User: The target is the DUF177 domain-containing protein from Boudabousia liubingyangii.

Target sequence: MLIPIAQILREPQVPHDLELDLDVTEDWRTEYAHFVPGIYPLDLTVTASDGGVLVHAQTELDYQAECSRCVTEFEVPVEIELSEYYTTEARVAAALEEGDEDAENWPTHNGESFDLLPRLREEAILALPLLPLCEPDCEGLCADCGEPYRDLPEDHEHEVLDPRMAALKDFFKDSES

Starting binder: SKERKKKLKLYIKKLKRLKFVKKILKKMIRKAIKKGNGDLAIYLIMIYHKVRIEIAKIKVIIKKQ

Folding the sequences together gives this model.
Amino acid sequence: MLIPIAQILREPQVPHDLELDLDVTEDWRTEYAHFVPGIYPLDLTVTASDGGVLVHAQTELDYQAECSRCVTEFEVPVEIELSEYYTTEARVAAALEEGDEDAENWPTHNGESFDLLPRLREEAILALPLLPLCEPDCEGLCADCGEPYRDLPEDHEHEVLDPRMAALKDFFKDSES
Amino acid sequence: SKERKKKLKLYIKKLKRLKFVKKILKKMIRKAIKKGNGDLAIYLIMIYHKVRIEIAKIKVIIKKQ
């Protein structure tokens, strides 16, 4: 997603607001969750300073996941907000010569544009949970029947035996014979 | 786990980037105030506070690992 900045770079310290369409593809995912592919509104502000551009991006994406406790698939929105600074290759090179090893990881622009997608996708992936929950208070599954507790009546009961008590029941049953 | 270690590396990378963005924002705020551009200064200060909050959140996440 290349953002043109040639004119923006000629207007230092002036914020430029853009309303864009973000195309979320199938590779916006982890092992446990994925964003729903599609077109989402994206708000972007770009401000030039010191030969680079400060970028502030905001969008709201829907993700799908499987609940870690009840295994139910669910879909919820999440807010994605990115603040980033795209510098120049010359500035990266100068910082590396001065011994700032972190500079090799700074994102850059080429004077004409920068690519927003790598940083925005990274931010979105970081927003995905490692242990998704369909609800903050999800109780999970009933160990006896395998059904989610929320789908069971409040008076739902099984004969729930502590394994130690189940062993005792078998012992006494044989003794009464 | 492999997935947890991969996300930890991403959090550390994000922390380093946010610290750099924070440094740039401080310079931009000083320039905006010196030029008398109050609207830009207010906008940048709002972003600066969001970046500080994100840095704090990431530090907590990294510490839990």

Advisor: All structures and binding effects here are predicted by computation, not measured in a laboratory.

User: What does L10M/Y11R do to the binder?

Advisor: It makes a poorer predicted binder. Neither helix 1 position holds a steady target contact before or after. The pose shifts and binder K22 gains a salt bridge to target E123, but the starting design remains the baseline.

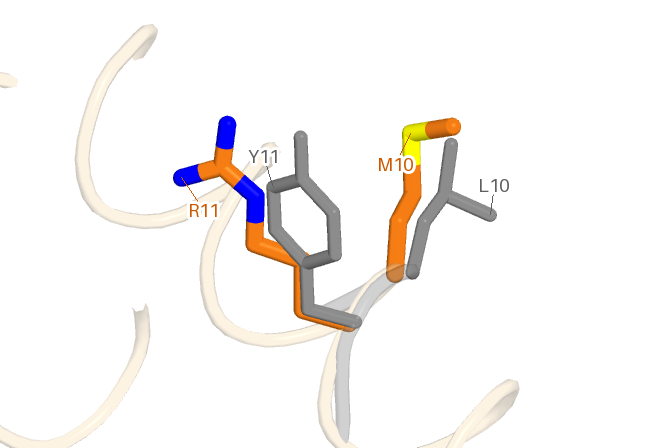
L10M/Y11R with the old binder overlaid on the new pose, old side chains gray and new ones orange; target residues, blue in close-ups, are too distant to appear. The close-ups each come from a single predicted structure, whose polar contacts are dashed; only those that persist from model to model count as bonds in the text.

User: What about L18N/L40N?

Advisor: This variant comes out behind in the prediction. Neither leucine has a stable target contact, and with polar asparagines in their place the binder cannot be positioned reliably. Losing hydrophobic side chains from both helices may weaken the fold.

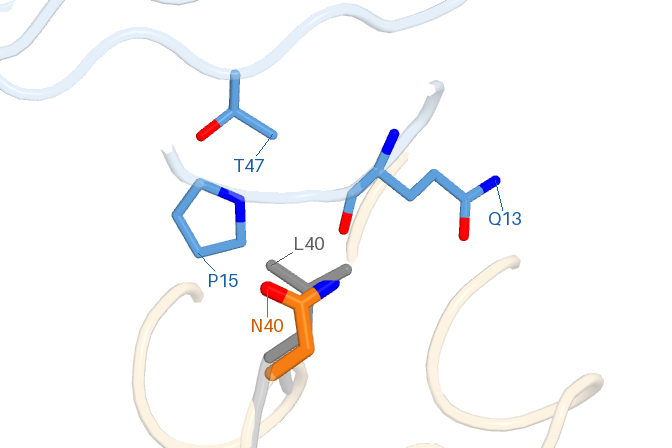
L40N, overlaid on the baseline pose, near target Q13, P15 and T47.

User: And K16H/L25G?

Advisor: It is a far poorer predicted binder. Both original residues lack consistent target contacts, and the variant's placement is uncertain. Glycine's flexibility could destabilize helix 1, though its effect is not separated from the histidine's.

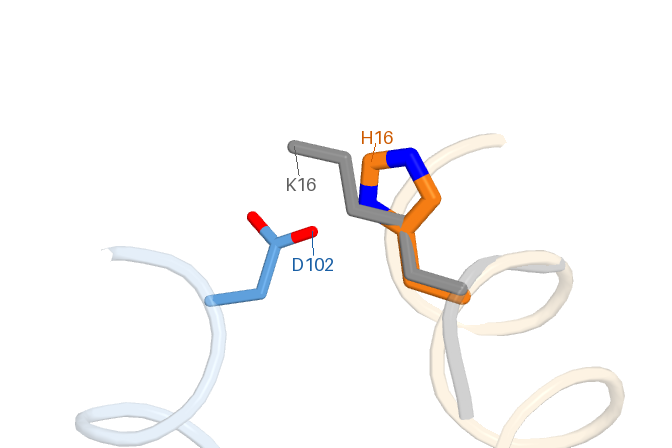
K16H, overlaid on the baseline pose, near target D102.

User: How does K13G/I24M fare?

Advisor: The prediction puts it behind. Old and new residues alike have no lasting hold on the target. Binder K22 and R52 form salt bridges to target E123 in a shifted pose, so the contacts do not explain the decline.

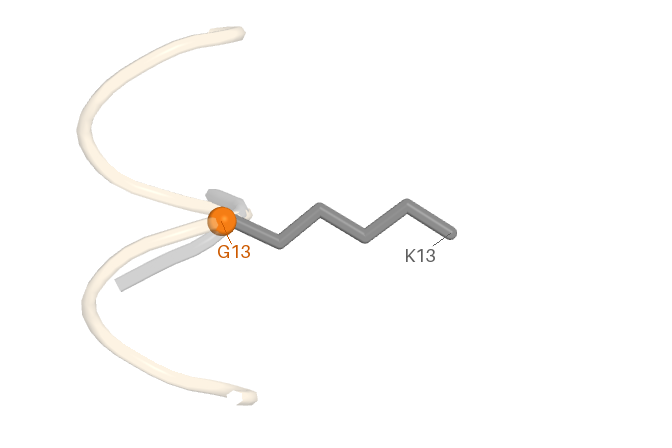
K13G, with the old binder overlaid on the new pose and no target residue in range.

User: What happens with K35Y/Y43L?

Advisor: The result is a poorer predicted binder. Neither site engages the target steadily in either design. The pose moves and binder K59 gains a hydrogen bond to the backbone of target L128, leaving the loss unexplained.

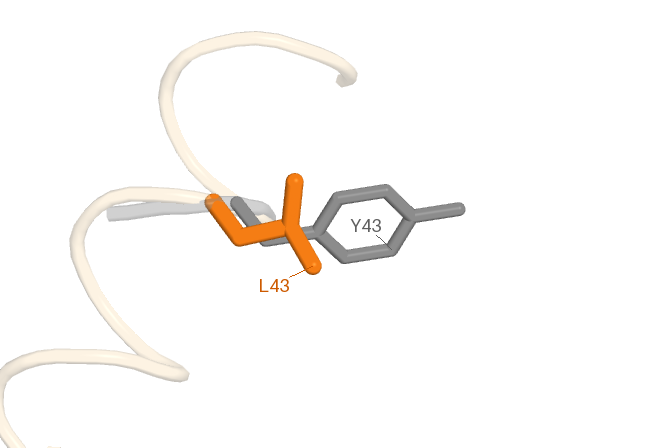
Y43L, with the old binder overlaid on the new pose and no target residue nearby.

User: And L40A/Y43L?

Advisor: That pair comes out far behind in the prediction. These helix 2 residues start without steady target contacts, and the variant has no dependable pose. Both replacements of L40 accompany this uncertainty, suggesting that its hydrophobic bulk matters, although neither is tested alone.

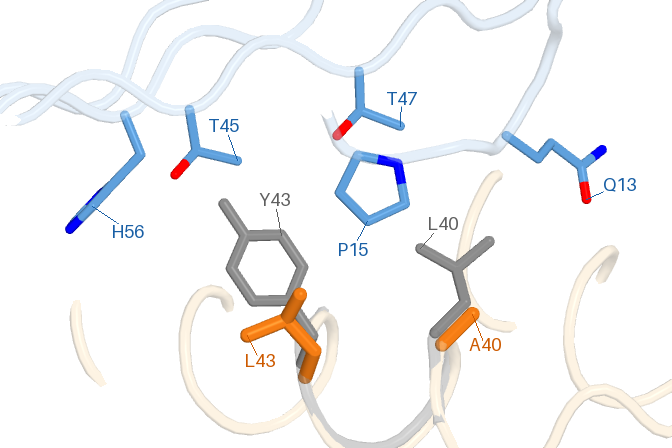
L40A/Y43L, overlaid on the baseline pose, near target Q13, P15, T45, T47 and H56.

User: What does Y11H/I24M give?

Advisor: It gives a poorer predicted binder. Binder Y11 and I24 have no persistent target contacts to lose, and the variant cannot be placed with confidence, so the cause is unclear.

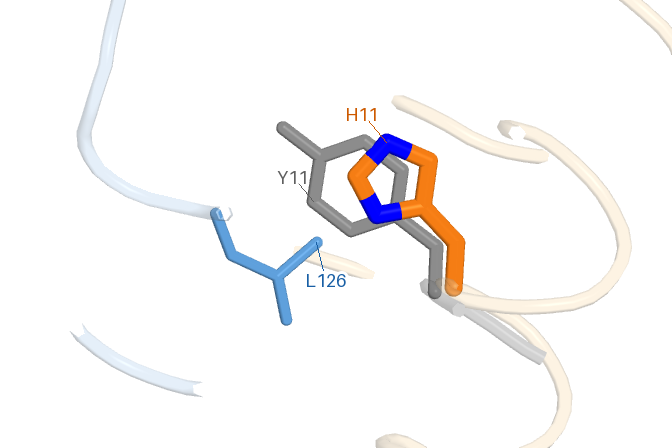
Y11H, overlaid on the baseline pose, near target L126.

User: How about L10Y/K50E?

Advisor: In the prediction, it comes out behind. Neither original residue contacts the target consistently, and the new pose is unreliable. Swapping a positive charge for a negative one may be unfavorable against this acidic target, but the tyrosine could also contribute.

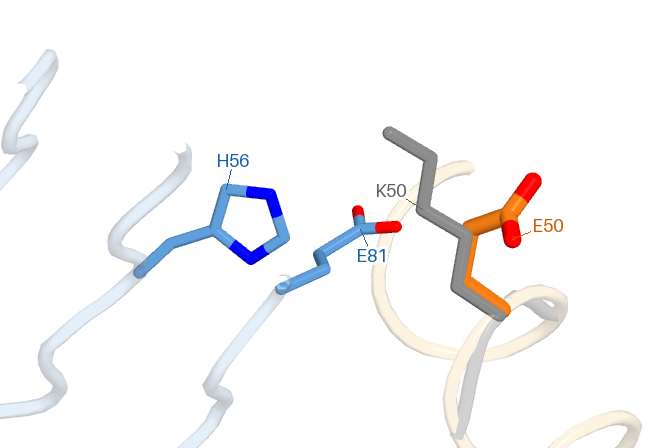
K50E, overlaid on the baseline pose, near target H56 and E81.

User: What is the effect of E3D/K13I?

Advisor: This variant is a poorer predicted binder. The pose shifts, but both positions lack stable target contacts before and after, offering no explanation. The baseline is still the starting design.

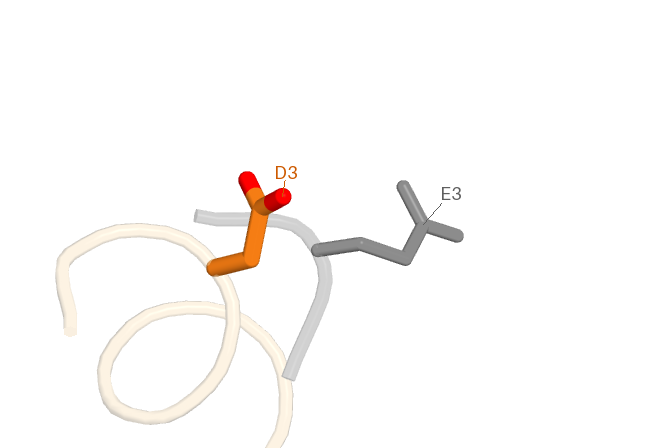
E3D, with the old binder overlaid on the new pose and no target residue close by.

User: And K14H/V21I?

Advisor: It comes out ahead in the prediction and becomes the baseline. Where K14 and V21 have no steady contacts, H14 hydrogen-bonds to target E123 and rests against L126, while I21 packs against target E84. Binder K31 also meets target Q13. Isoleucine's extra carbon may help it reach the target's strand, though neither mutation is isolated here.

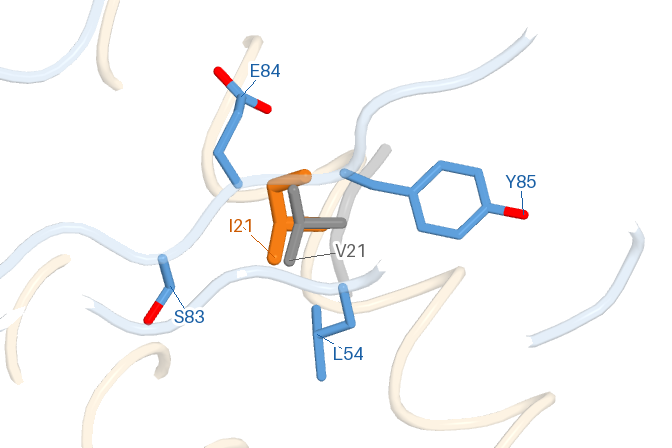
V21I beside target L54, S83, E84 and Y85.

User: What does K7L/E54K do?

Advisor: It makes a far better predicted binder, and both mutations carry forward. Binder position 7 trades a hydrogen bond to the backbone of target L128 for hydrophobic contact with L130. In helix 2, E54 sits near target E123, like charge against like; K54 instead forms a salt bridge with it and hydrogen-bonds to the backbone of target E81. Turning repulsion into attraction plausibly helps.

Binder R17 also leaves target R119, hydrogen-bonds to the Y85 backbone and lies against W106 and P107.

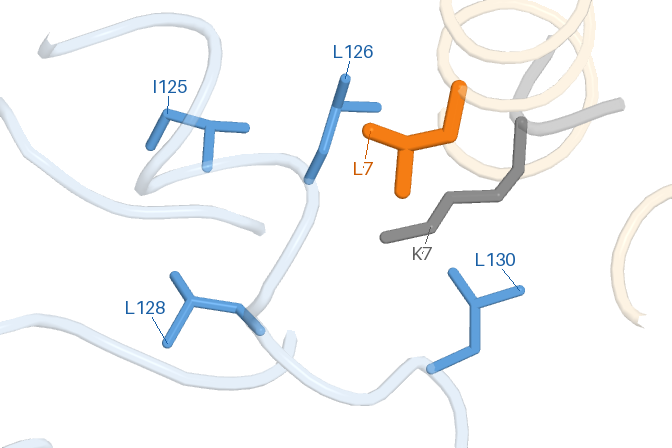
K7L beside target I125, L126, L128 and L130.

User: How does I21K/N37I compare?

Advisor: The prediction places it far behind. K21 keeps I21's packing against target E84 and adds a salt bridge there, plus packing and a backbone hydrogen bond with S83. The binder's loop position 37 only grazes target Q13 either way. However, binder R17 loses its Y85 hydrogen bond and W106 contact while pairing with target E122. That rearrangement may cost more than the lysine adds.

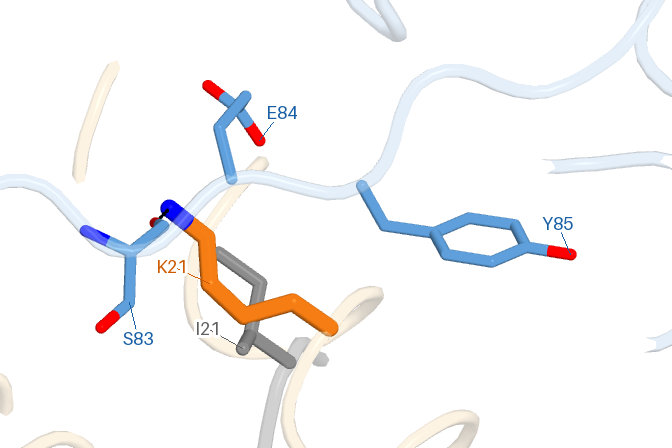
I21K beside target S83, E84 and Y85.

User: What about I21M/K54F?

Advisor: It is a far poorer predicted binder, with a different pose. I21's contact with target E84 disappears, as do K54's bonds to target E81 and E123, and neither replacement finds a steady partner. Phenylalanine's side chain cannot supply those polar interactions.

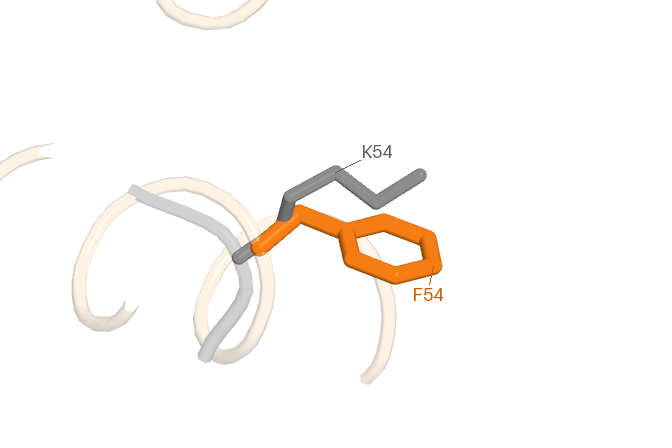
K54F, with the old binder overlaid on the new pose and no target residue in range.

User: And L10Y/K54L?

Advisor: This pair comes out far behind in the prediction. The binder sits differently, losing L10's packing against target E122 and L126 along with K54's salt bridge and hydrogen bond. Neither new residue makes a lasting contact. Both hydrophobic replacements of K54 accompany large losses, suggesting that its charge matters, though each has a partner mutation.

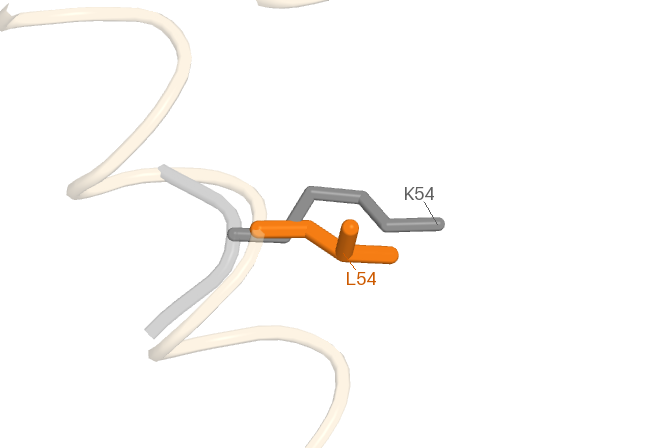
K54L, with the old binder overlaid on the new pose and no target residue nearby.

User: What happens with L10M/H14K?

Advisor: The variant is a better predicted binder and becomes the baseline. M10 retains leucine's contacts with target E122 and L126 and also reaches I125, perhaps through its longer, flexible side chain. Restoring K14 replaces histidine's hydrogen bond to target E123 with a salt bridge, while keeping contact with L126. L10M also appears in the poorer L10M/Y11R variant, so its value may depend on the surrounding residues.

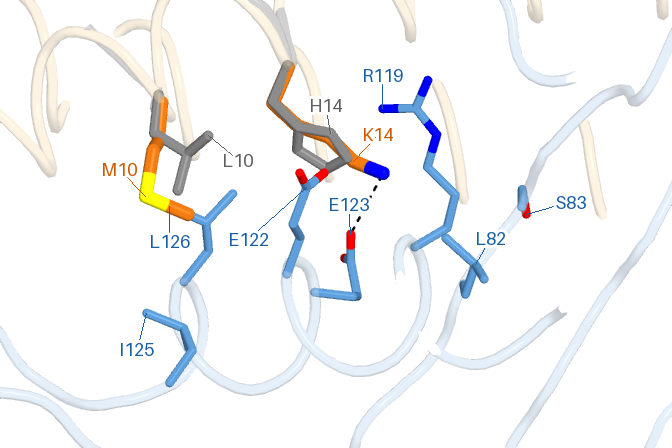
L10M/H14K beside target L82, S83, R119, E122, E123, I125 and L126.

User: Which design is best overall, and what does this target want?

Advisor: The best is the start plus K7L/L10M/V21I/E54K, a far better predicted binder with a confidently modelled interface.

Final binder: SKERKKLLKMYIKKLKRLKFIKKILKKMIRKAIKKGNGDLAIYLIMIYHKVRIKIAKIKVIIKKQ

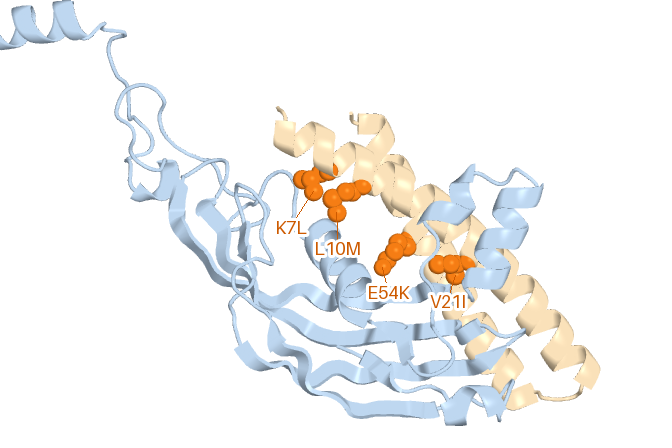
The final complex, target pale blue and binder pale orange, with side chains that differ from the start as orange spheres.

The predictions favor positive side chains facing the target's acidic residues: binder K14 and K54 at E123, R17 at E84, K31 at D50 and K50 at E81. R17 and K54 also hydrogen-bond to the target's backbone.

They also favor hydrophobic and aromatic packing along helix 1. Binder L7, M10 and Y11 cover the target's I125, L126 and L130 patch, F20 meets W106, I21 and I24 meet E84 and Y85, and L25 and M28 meet L54. From helix 2, L40 lies against target Q13 and P15, Y43 against T45 and I47 against H56.

Because mutations come in pairs, the cautions are tentative. The predictions disfavor acidic or hydrophobic residues at binder position 54, glutamate at 50, tyrosine at 10, lysine or methionine at 21, smaller or polar replacements for L40, and glycine within helix 1.